# Reshaping an antibody against a circovirus Rep protein

The target is the endonuclease domain of the replication-associated protein (Rep) of porcine circovirus 1, which nicks viral DNA to start replication. The binding site is a largely helical surface where aromatic side chains lie among charged ones.

Target sequence: PQPHKRWVFTLNNPSEEEKNKIRELPISLFDYFVCGEEGLEEGRTPHLQGFANFAKKQTFNKVKWYFGARCHIEKAKGTDQQNKEYCSKEGHILIECGAP

Starting antibody Fv: VH: EVQLVQSGAEVKKPGSSVKVSCKASGYTSDDSAYSWVRQAPGQGLEWMGEIYVVDDETYYAQKFQGRVTITADESTSTAYMELSSLRSEDTAVYYCARQDFGKYPGEYWGQGTLVTVSS VL: NFMLTQPHSVSESPGKTVTISCTRSSGSIRDYFIQWYQQRPGSAPTTVIYRISTRPSGVPDRFSGSIDSSSNSASLTISGLKTEDEADYYCQSEDYSLDSSVFGGGTKLTVL

Here is the predicted structure of the unmutated complex.
Amino acid sequence: PQPHKRWVFTLNNPSEEEKNKIRELPISLFDYFVCGEEGLEEGRTPHLQGFANFAKKQTFNKVKWYFGARCHIEKAKGTDQQNKEYCSKEGHILIECGAP
Amino acid sequence: EVQLVQSGAEVKKPGSSVKVSCKASGYTSDDSAYSWVRQAPGQGLEWMGEIYVVDDETYYAQKFQGRVTITADESTSTAYMELSSLRSEDTAVYYCARQDFGKYPGEYWGQGTLVTVSS
Amino acid sequence: NFMLTQPHSVSESPGKTVTISCTRSSGSIRDYFIQWYQQRPGSAPTTVIYRISTRPSGVPDRFSGSIDSSSNSASLTISGLKTEDEADYYCQSEDYSLDSSVFGGGTKLTVL
């Protein structure tokens, strides 16, 4: 498993506990981190949409360990700014730290 | 379930070196980290350093920089900690701990290895 | 460089609740993970709390962890205290800028 610096994740139907674990992640782990809440309208599936530019490269398994085993994760594409815009598009930010 | 078994107790002279081994058995993964922690008699825990197995990246407490070397051998699922230029203050129980990040994440501790440094 | 300060000892009766504090000397307690370890006499440490408040499998839910940013401290709380909880307890945290870790001085819990 090759470590990578920049990752995206989604988490469907997050519990309050799962959201709190993400909110509790140490700021110093990231050069930039943003996680938005999406799908909050009636009739849609709530989910988290996140992007992390870690301070250090992380393995796939370690990223899952940080964000939660139920998360779907992929290596990020696009710039930090493009991912910020994507994760912020519905206007509900769970947490954001660092600078793109 | 992972079990960690460390090498046996050692008695050493000041100025010499010691190398303690820590063998993992059961499920093992190269997505793991070994840490070494020591405890002098009657004292608390002291972190010495760690190694990430996937890329052999190591980190050491500043106090031990230059005297400690931590390595891992994936083929035998064994980590090693070598401490050089021993002095009486290095008398302690040395523990290894392993954090797995793979399919069955968890943290496991070895039984400890007593190293006695005396003239 | 930072220190984690714990009380030397605490005691409480079976069935009661005890809280063990862990105060960080520099840097914010919120910016790093906090772990808690239990060590019974003659035994290796075991993890009772990691990532501030998460219990490993097999650790009873009467063990809980929390932080308080205003006092820059973490706490381990053990409710429904049992005699087998008598042990030394250590907090641990990191300094990511130095890629290093620090343990607190340890707290002896006596259950009377």
């Amino acid at each position: 498993p090759q470590p990578h610096k920049r990752w995206v994740f989604t988490l469907n139907n997050p519990s309050e506990e799962e959201k709190n674990k993400i909110r509790e992640l140490p700021i110093s782990l990231f050069d930039y981190f943003v996680c938005g809440e999406e799908g909050l309208e009636e009739g849609r599936t709530p989910h988290l949409q996140g992007f992390a530019n870690f301070a250090k490269k992380q393995t796939f398994n370690k990223v899952k360990w940080y964000f939660g085993a139920r998360c779907h994760i992929e290596k990020a594409k696009g710039t930090d700014q493009q991912n910020k815009e994507y994760c912020s598009k519905e206007g509900h930010i769970l947490i954001e730290c660092g600078a793109p | 379930e992972v079990q960690l078994v460390q090498s046996g107790a050692e008695v050493k002279k000041p100025g010499s070196s010691v190398k303690v081994s820590c063998k993992a058995s059961g499920y093992t993964s190269d997505d793991s980290a070994y840490s070494w922690v020591r405890q002098a008699p009657g004292q608390g825990l002291e972190w010495m350093g760690e190694i990430y197995v996937v890329d052999d990246e190591t980190y050491y407490a500043q106090k031990f920089q230059g005297r400690v070397t931590i390595t891992a051998d994936e083929s035998t699922s064994t980590a090693y900690m070598e401490l050089s230029s021993l002095r009486s203050e290095d008398t302690a129980v040395y523990y290894c701990a392993r954090q797995d990040f793979g399919k069955y994440p968890g943290e496991y501790w070895g039984q400890g290895t007593l190293v006695t440094v005396s003239s | 460089n930072f220190m984690l300060t714990q009380p030397h000892s605490v005691s409480e009766s079976p069935g009661k609740t005890v809280t063990i504090s862990c105060t960080r000397s520099s840097g914010s307690i919120r910016d790093y993970f906090i772990q808690w370890y239990q060590q019974r006499p003659g035994s290796a440490p075991t993890t009772v709390i990691y990532r501030i408040s998460t219990r490993p499998s097999g650790v009873p839910d009467r063990f809980s962890g929390s932080i308080d940013s205003s006092s820059n401290s973490a706490s381990l709380t053990i409710s429904g205290l049992k005699t087998e909880d008598e042990a030394d307890y250590y907090c641990q945290s990191e300094d990511y800028s130095l890629d290093s870790s620090v343990f607190g001085g340890g707290t002896k819990l006596t259950v009377l």

Antibody residues are marked HC (heavy chain) or LC (light chain) and numbered sequentially along each chain; unmarked residues belong to the target. Every structure and outcome here is a computational prediction, and none comes from an assay. Each candidate modifies the best design so far.

## 1. What does histidine do in place of LC Asp99?

This CDR-L3 aspartate forms a salt bridge with the target's Lys56. Predicted affinity is about the same with histidine, so the starting design stays. Histidine rests against Lys56 while HC Glu57 takes over the salt bridge, which probably compensates.

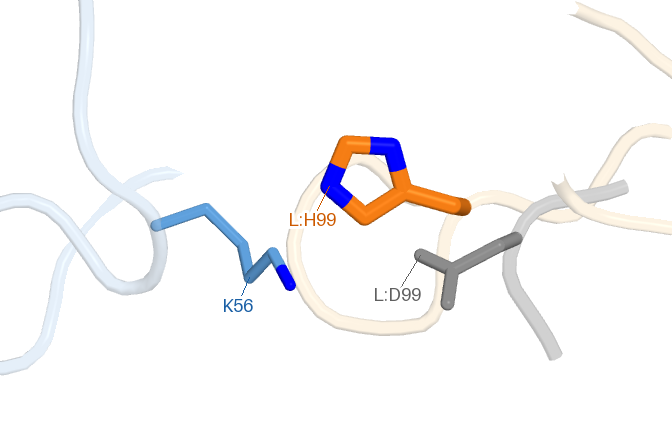
Histidine (orange) in place of LC Asp99 (gray), with target Lys56 (blue). These views use one predicted model apiece and draw its polar contacts as dashes; the discussion ignores those that don't recur across predictions.

## 2. How does asparagine fare in place of LC Asp31?

In CDR-L1, this aspartate hydrogen-bonds to Ser28 through its backbone. The replacement is predicted to be tolerated, without a gain, and is not kept. Asparagine maintains backbone bonding to Ser28, suggesting that the charge matters little.

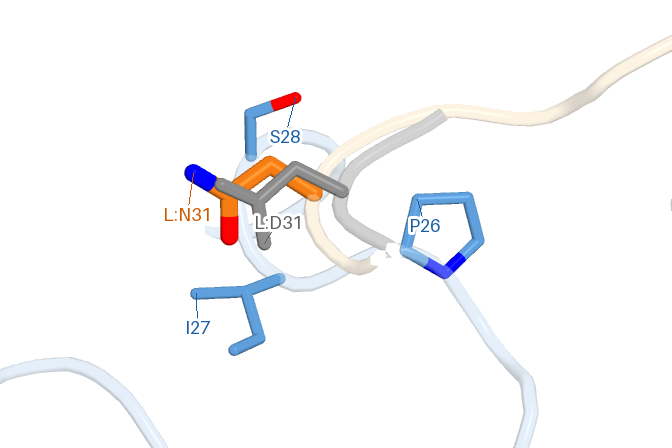
Asparagine in place of LC Asp31, with target Pro26, Ile27 and Ser28.

## 3. What happens with threonine in place of HC Phe101?

The CDR-H3 phenylalanine lies against Asn61, Lys62 and Trp65. Predicted affinity decreases sharply, and phenylalanine stays. The complex cannot be modelled reliably, so the new contacts are unknown, but threonine is probably too small to cover the same surface.

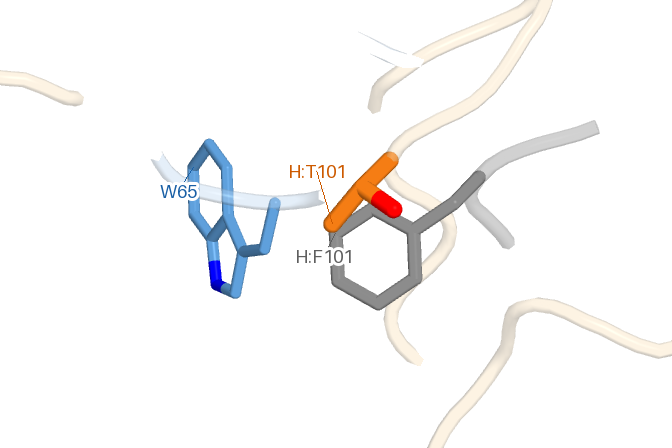
Threonine in place of HC Phe101, with target Trp65 and the old binder overlaid on the new pose.

## 4. What comes of replacing three tyrosines together?

This candidate has tryptophan in place of HC Tyr59, threonine in place of LC Tyr32 and leucine in place of LC Tyr96. The first tyrosine hydrogen-bonds to Lys56, the second grazes Pro26 and Ser28, and the third packs against that pair.

Predicted affinity holds steady, and the tyrosines remain. Tryptophan only brushes Lys56, threonine stays peripheral and leucine retains the Ser28 contact. A new hydrogen bond from HC Tyr52 to Thr59 may offset the losses.

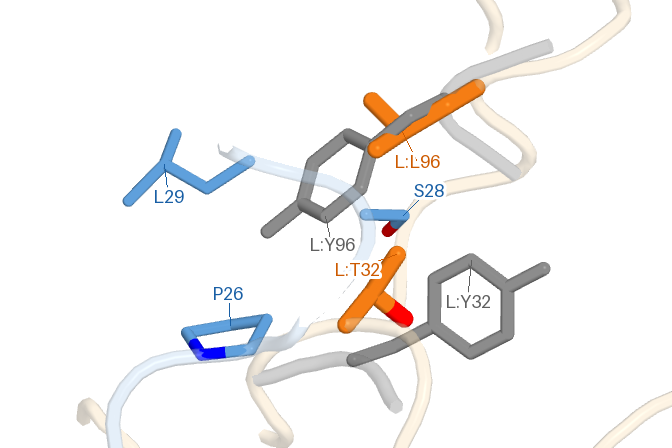
Leucine in place of LC Tyr96 and threonine in place of LC Tyr32, with target Pro26, Ser28 and Leu29.

## 5. How do changes in CDR-H1, CDR-H2 and CDR-L2 combine?

Histidine goes in place of HC Asp31, which hydrogen-bonds to Thr59 and Asn61. With it come leucine in place of HC Val54, which touches Pro1, and threonine in place of LC Ile52, which touches Glu24.

The candidate underperforms badly in silico and is dropped. Its binding pose is uncertain. Losing the aspartate's hydrogen bonds is a plausible cause, though no replacement can be singled out.

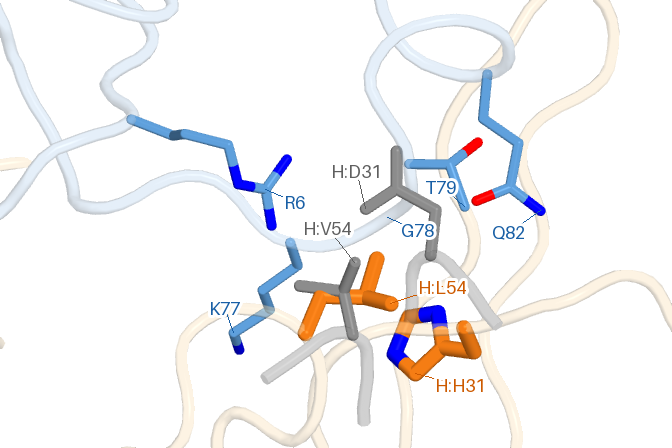
Histidine in place of HC Asp31 and leucine in place of HC Val54, with target Arg6, Lys77, Thr79 and Gln82 and the old binder overlaid on the new pose.

## 6. What about tyrosine in place of LC Arg30?

This CDR-L1 arginine hydrogen-bonds to the backbone of Arg23, Glu24 and Leu25. Predicted affinity hardly moves, so arginine is retained. Tyrosine merely skims Pro26 and Ile27, but a new backbone hydrogen bond between LC Ser97 and Ser28 may make up the difference.

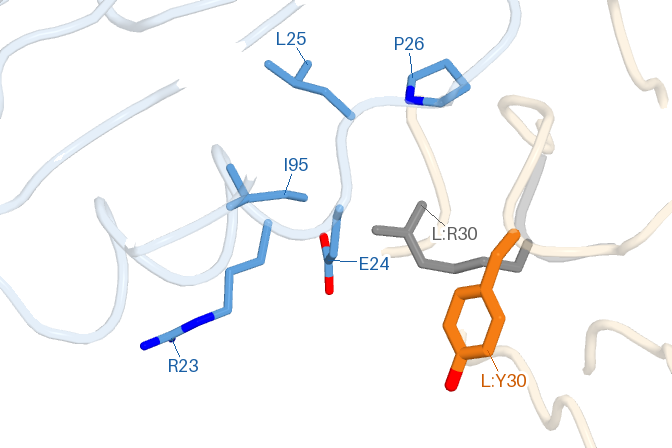
Tyrosine in place of LC Arg30, with target Arg23, Glu24, Leu25 and Pro26.

## 7. What does leucine do in place of LC Arg51?

The CDR-L2 arginine lies against Trp65 and Tyr66 and hydrogen-bonds to their backbone. Predicted affinity increases, making this the best design so far. Leucine gives up the hydrogen bonds but still packs against both residues. It likely suits this aromatic patch because it avoids the cost of partly burying a charge.

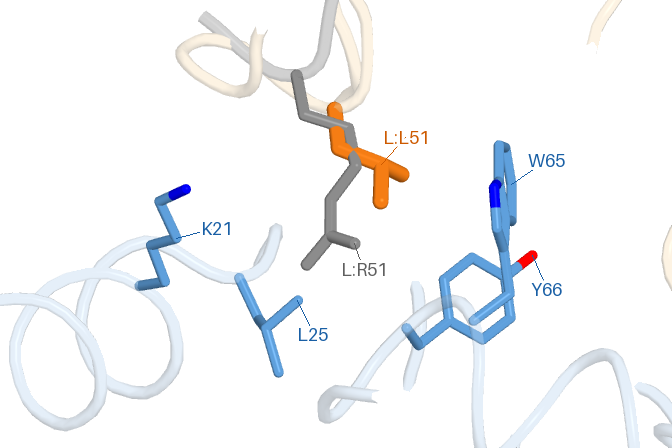
Leucine in place of LC Arg51, with target Lys21, Leu25, Trp65 and Tyr66.

## 8. How does isoleucine fare in place of LC Phe33?

This CDR-L1 ring contacts Leu25, Pro26, Leu29 and Tyr66. The replacement is predicted to destabilize the complex and is discarded. Isoleucine reaches only Pro26, and the salt bridge from LC Asp99 to Lys56 disappears. A side chain branched so near the backbone may fit poorly here.

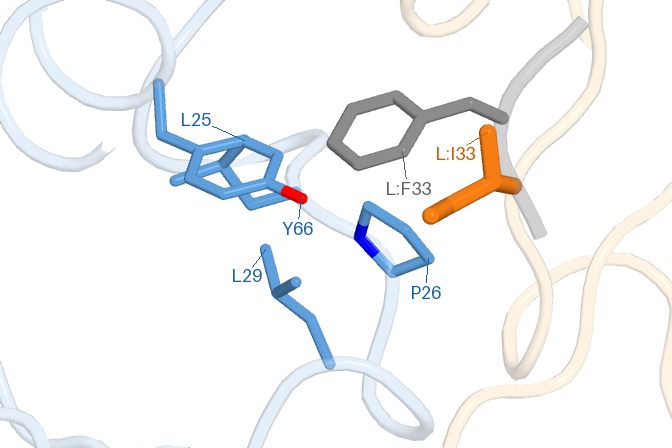
Isoleucine in place of LC Phe33, with target Leu25, Pro26, Leu29 and Tyr66.

## 9. What happens with aspartate in place of LC Thr54?

The threonine, in CDR-L2, hydrogen-bonds to Lys21. Predicted affinity is lower with aspartate, so threonine stays. A salt bridge to Lys21 does form, but LC Ile52 and LC Ser53 lose their contacts with Glu24. The added negative charge may repel that glutamate.

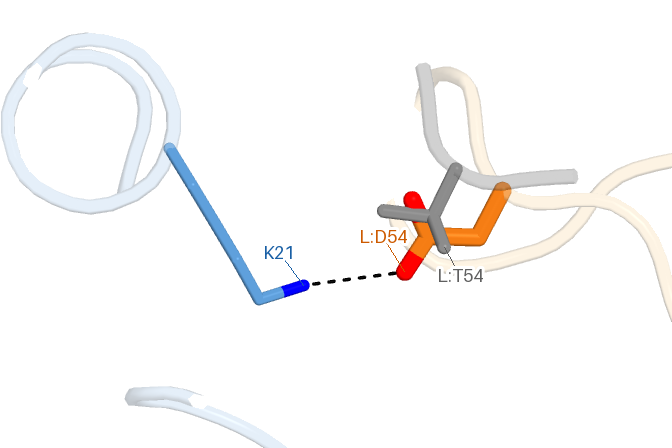
Aspartate in place of LC Thr54, with target Lys21.

## 10. What follows from changes facing both Trp65 and Lys56?

This candidate puts methionine in place of LC Tyr50, valine in place of LC Leu51 and tryptophan in place of LC Asp99. The framework tyrosine touches Trp65, the leucine touches Trp65 and Tyr66, and the aspartate pairs with Lys56.

The combination is predicted to be very damaging and is rejected. Methionine and valine still meet Trp65, valine trades Tyr66 for Pro26, and tryptophan leans on Lys56. HC Asp31 loses its hydrogen bond to Asn61 and HC Phe101 its packing there, suggesting a wider shift that cannot be assigned to one replacement.

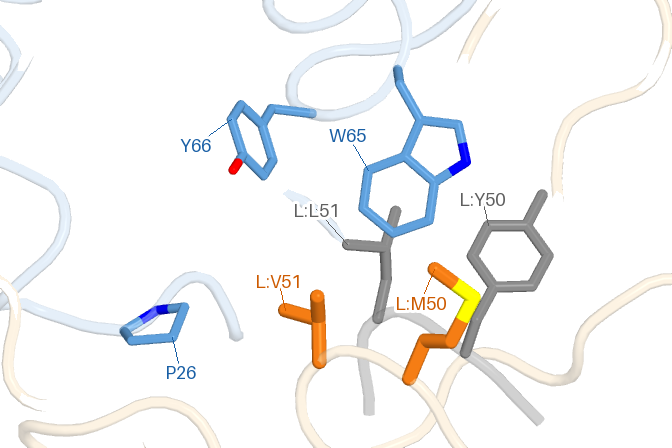
Valine in place of LC Leu51 and methionine in place of LC Tyr50, with target Pro26, Trp65 and Tyr66.

## 11. What about phenylalanine in place of HC Gln99?

This CDR-H3 glutamine sits against Trp65. Predicted affinity decreases slightly, and glutamine remains. The ring also contacts Trp65, but HC Tyr52 loses its hydrogen bond to Lys62 and LC Asp99 its salt bridge to Lys56. Perhaps the extra bulk nudges the interface out of register.

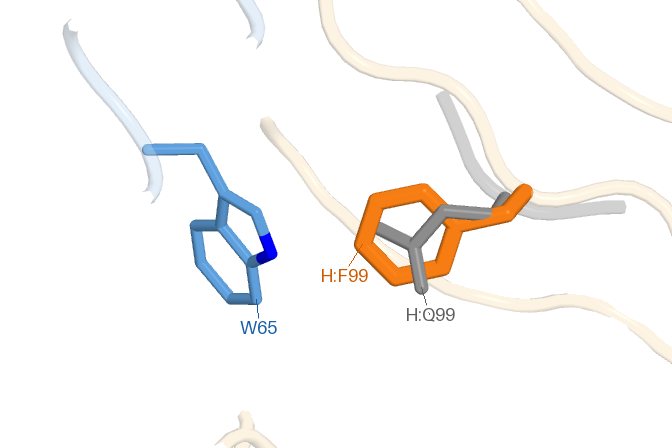
Phenylalanine in place of HC Gln99, with target Trp65.

## 12. What does phenylalanine do in place of HC Tyr59?

In the best design so far, this CDR-H2 tyrosine only grazes Lys56. Removing its hydroxyl leaves predicted affinity essentially unchanged, and the change is not adopted. Phenylalanine has no consistent target contact, so the position appears to contribute little here.

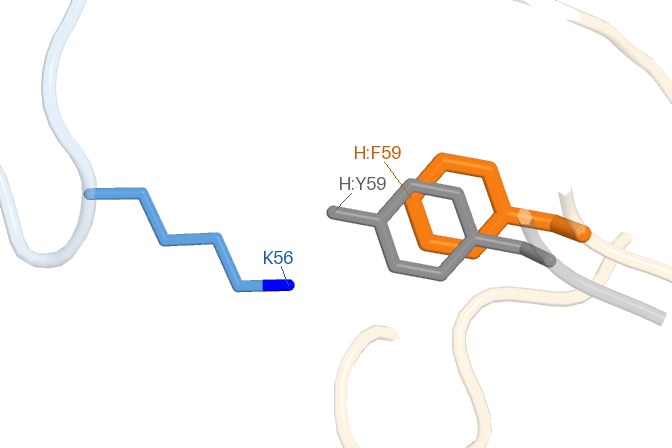
Phenylalanine in place of HC Tyr59, with target Lys56.

## 13. What comes of replacing two aspartates and a tyrosine?

Proline goes in place of HC Asp31, tryptophan in place of LC Tyr50 and glutamine in place of LC Asp99. The old residues respectively hydrogen-bond to Thr59 and Asn61, pack against Trp65 and pair with Lys56.

Predicted affinity is far lower, and nothing is carried forward. Tryptophan still meets Trp65, but neither proline nor glutamine holds on to the target. As in candidate 5, losing HC Asp31 is a possible cause that is not tested alone.

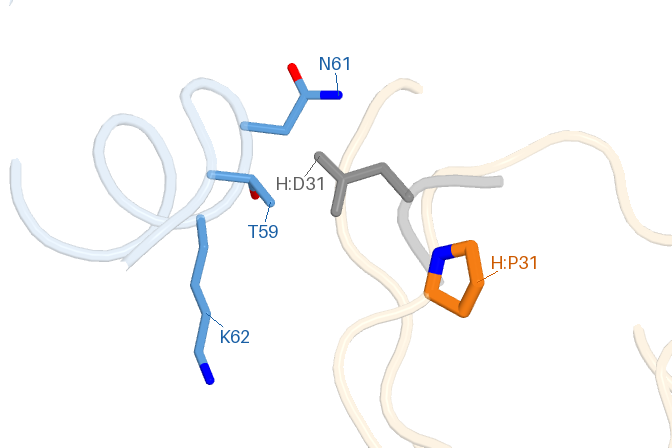
Proline in place of HC Asp31, with target Thr59, Asn61 and Lys62.

## 14. How do changes in CDR-L1 and CDR-L3 combine?

Here asparagine stands in place of LC Asp31, glycine in place of LC Tyr32 and tyrosine in place of LC Asp99. Beforehand, the first position bonds to Ser28 through its backbone, the second brushes Pro26 and Ser28, and the third pairs with Lys56.

The trio is predicted to stabilize the complex, and all three are kept. Asparagine adds packing against Ser28, glycine scarcely reaches Pro26, and tyrosine makes no lasting contact. New hydrogen bonds join the LC Arg30 backbone to Ile27, the LC Tyr96 backbone to Ser28, and HC Tyr59 to Lys56. Glycine may let CDR-L1 settle closer, but the credit belongs to the group; asparagine alone makes no difference in candidate 2.

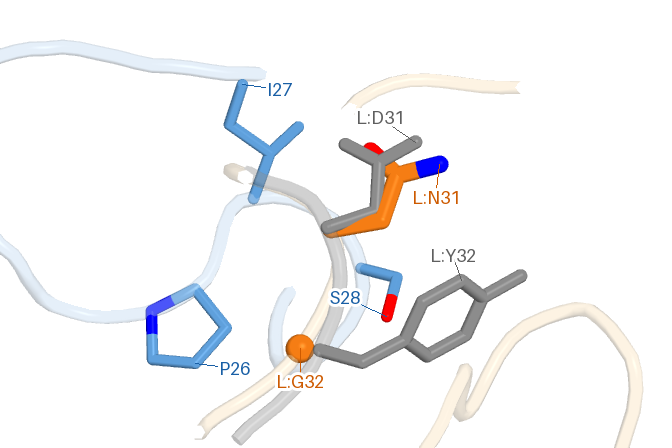
Asparagine in place of LC Asp31 and glycine in place of LC Tyr32, with target Pro26, Ile27 and Ser28.

## 15. How does glutamine fare in place of LC Phe33?

The ring still covers Leu25, Pro26, Leu29 and Tyr66. Glutamine is predicted to be tolerated but no better, so phenylalanine stays. The new side chain packs against Trp65, and LC Leu51 regains Tyr66. Unlike isoleucine, glutamine may be long and flexible enough to find substitute contacts, although the surrounding design has also changed.

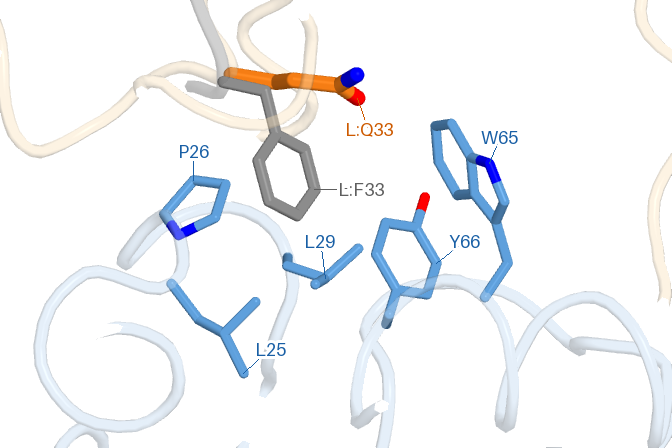
Glutamine in place of LC Phe33, with target Leu25, Pro26, Leu29, Trp65 and Tyr66.

## 16. What happens with aspartate in place of HC Tyr52?

This CDR-H2 tyrosine now rests against Lys62 without a hydrogen bond. The candidate slightly outperforms the best design so far in silico and succeeds it. Aspartate forms a salt bridge with Lys62, and HC Glu57 gains one with Lys56. Negative charge probably suits this lysine-rich side of the site.

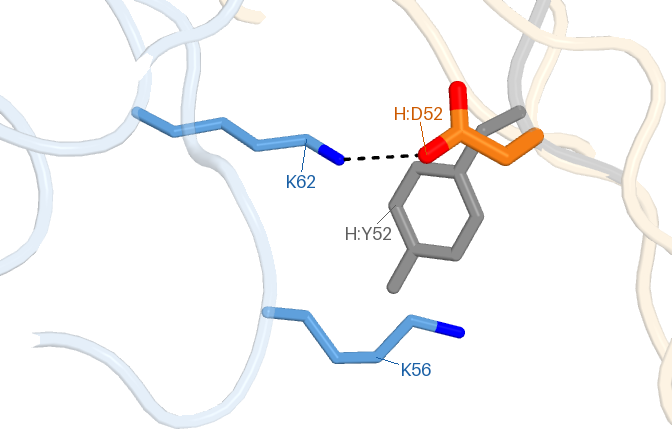
Aspartate in place of HC Tyr52, with target Lys56 and Lys62.

## 17. What about phenylalanine in place of LC Tyr50?

The framework tyrosine packs against Trp65. Predicted affinity stays level, and tyrosine is retained. Phenylalanine makes the same contact, implying that the hydroxyl is dispensable.

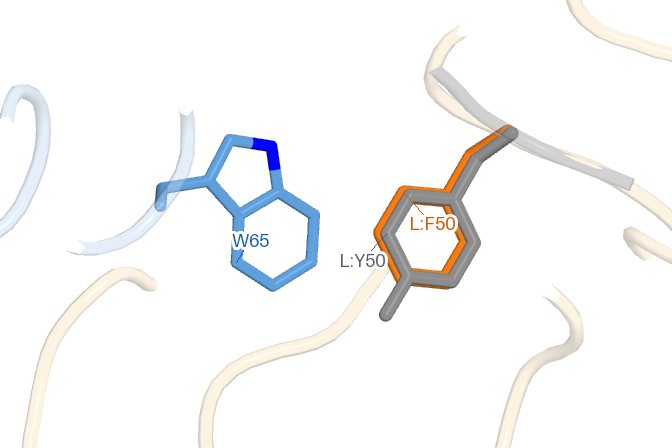
Phenylalanine in place of LC Tyr50, with target Trp65.

## 18. What does arginine do in place of LC Ile52?

This CDR-L2 isoleucine lies against Glu24. Predicted affinity decreases, so isoleucine stays. Arginine hydrogen-bonds to the Glu24 backbone without forming a salt bridge, and LC Ile67 loses its contact with that residue. The bond apparently does not repay the lost packing.

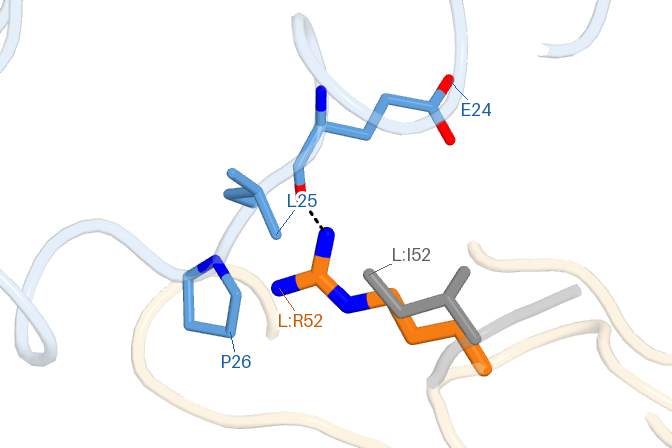
Arginine in place of LC Ile52, with target Glu24, Leu25 and Pro26.

## What this target wants from a binder

Candidate 16 is the best design overall, with predicted affinity far higher than at the start. It carries the new residues HC Asp52, LC Asn31, LC Gly32, LC Leu51 and LC Tyr99.

Final sequence: VH: EVQLVQSGAEVKKPGSSVKVSCKASGYTSDDSAYSWVRQAPGQGLEWMGEIDVVDDETYYAQKFQGRVTITADESTSTAYMELSSLRSEDTAVYYCARQDFGKYPGEYWGQGTLVTVSS VL: NFMLTQPHSVSESPGKTVTISCTRSSGSIRNGFIQWYQQRPGSAPTTVIYLISTRPSGVPDRFSGSIDSSSNSASLTISGLKTEDEADYYCQSEDYSLYSSVFGGGTKLTVL

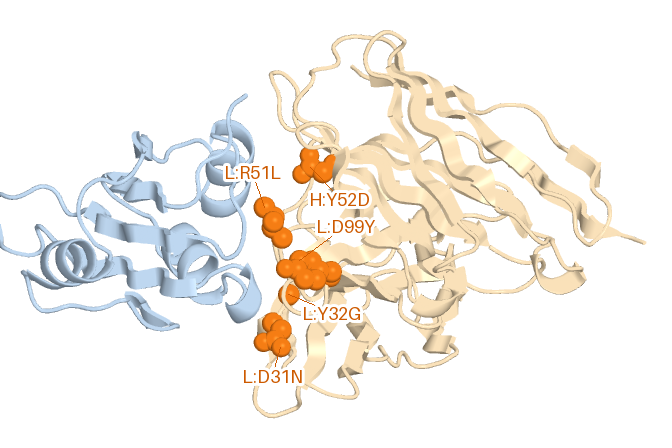
The final complex, with the target pale blue, the binder pale orange and side chains that differ from the start as orange spheres.

The predictions favor uncharged packing around the target's Trp65: a large ring at HC Phe101, leucine at LC position 51, and tyrosine or phenylalanine at LC position 50. Toward Lys56 and Lys62 they favor acidic partners, HC Asp52 and HC Glu57. HC Asp31 seems worth keeping for its hydrogen bonds to Thr59 and Asn61, though that evidence comes from combined replacements.

Along the stretch from Glu24 to Leu29, the models favor backbone hydrogen bonds from CDR-L1, nonpolar packing from LC Ile52, and the ring of LC Phe33, for which glutamine is a tolerated substitute. Near Lys21 they prefer neutral LC Thr54.

They argue against shrinking HC Phe101, using isoleucine in place of LC Phe33 and, more mildly, enlarging HC Gln99. Matching charges deserves caution too: it slightly raises predicted affinity at Lys62, but lowers it at Lys21 and Glu24, where nearby packing is lost.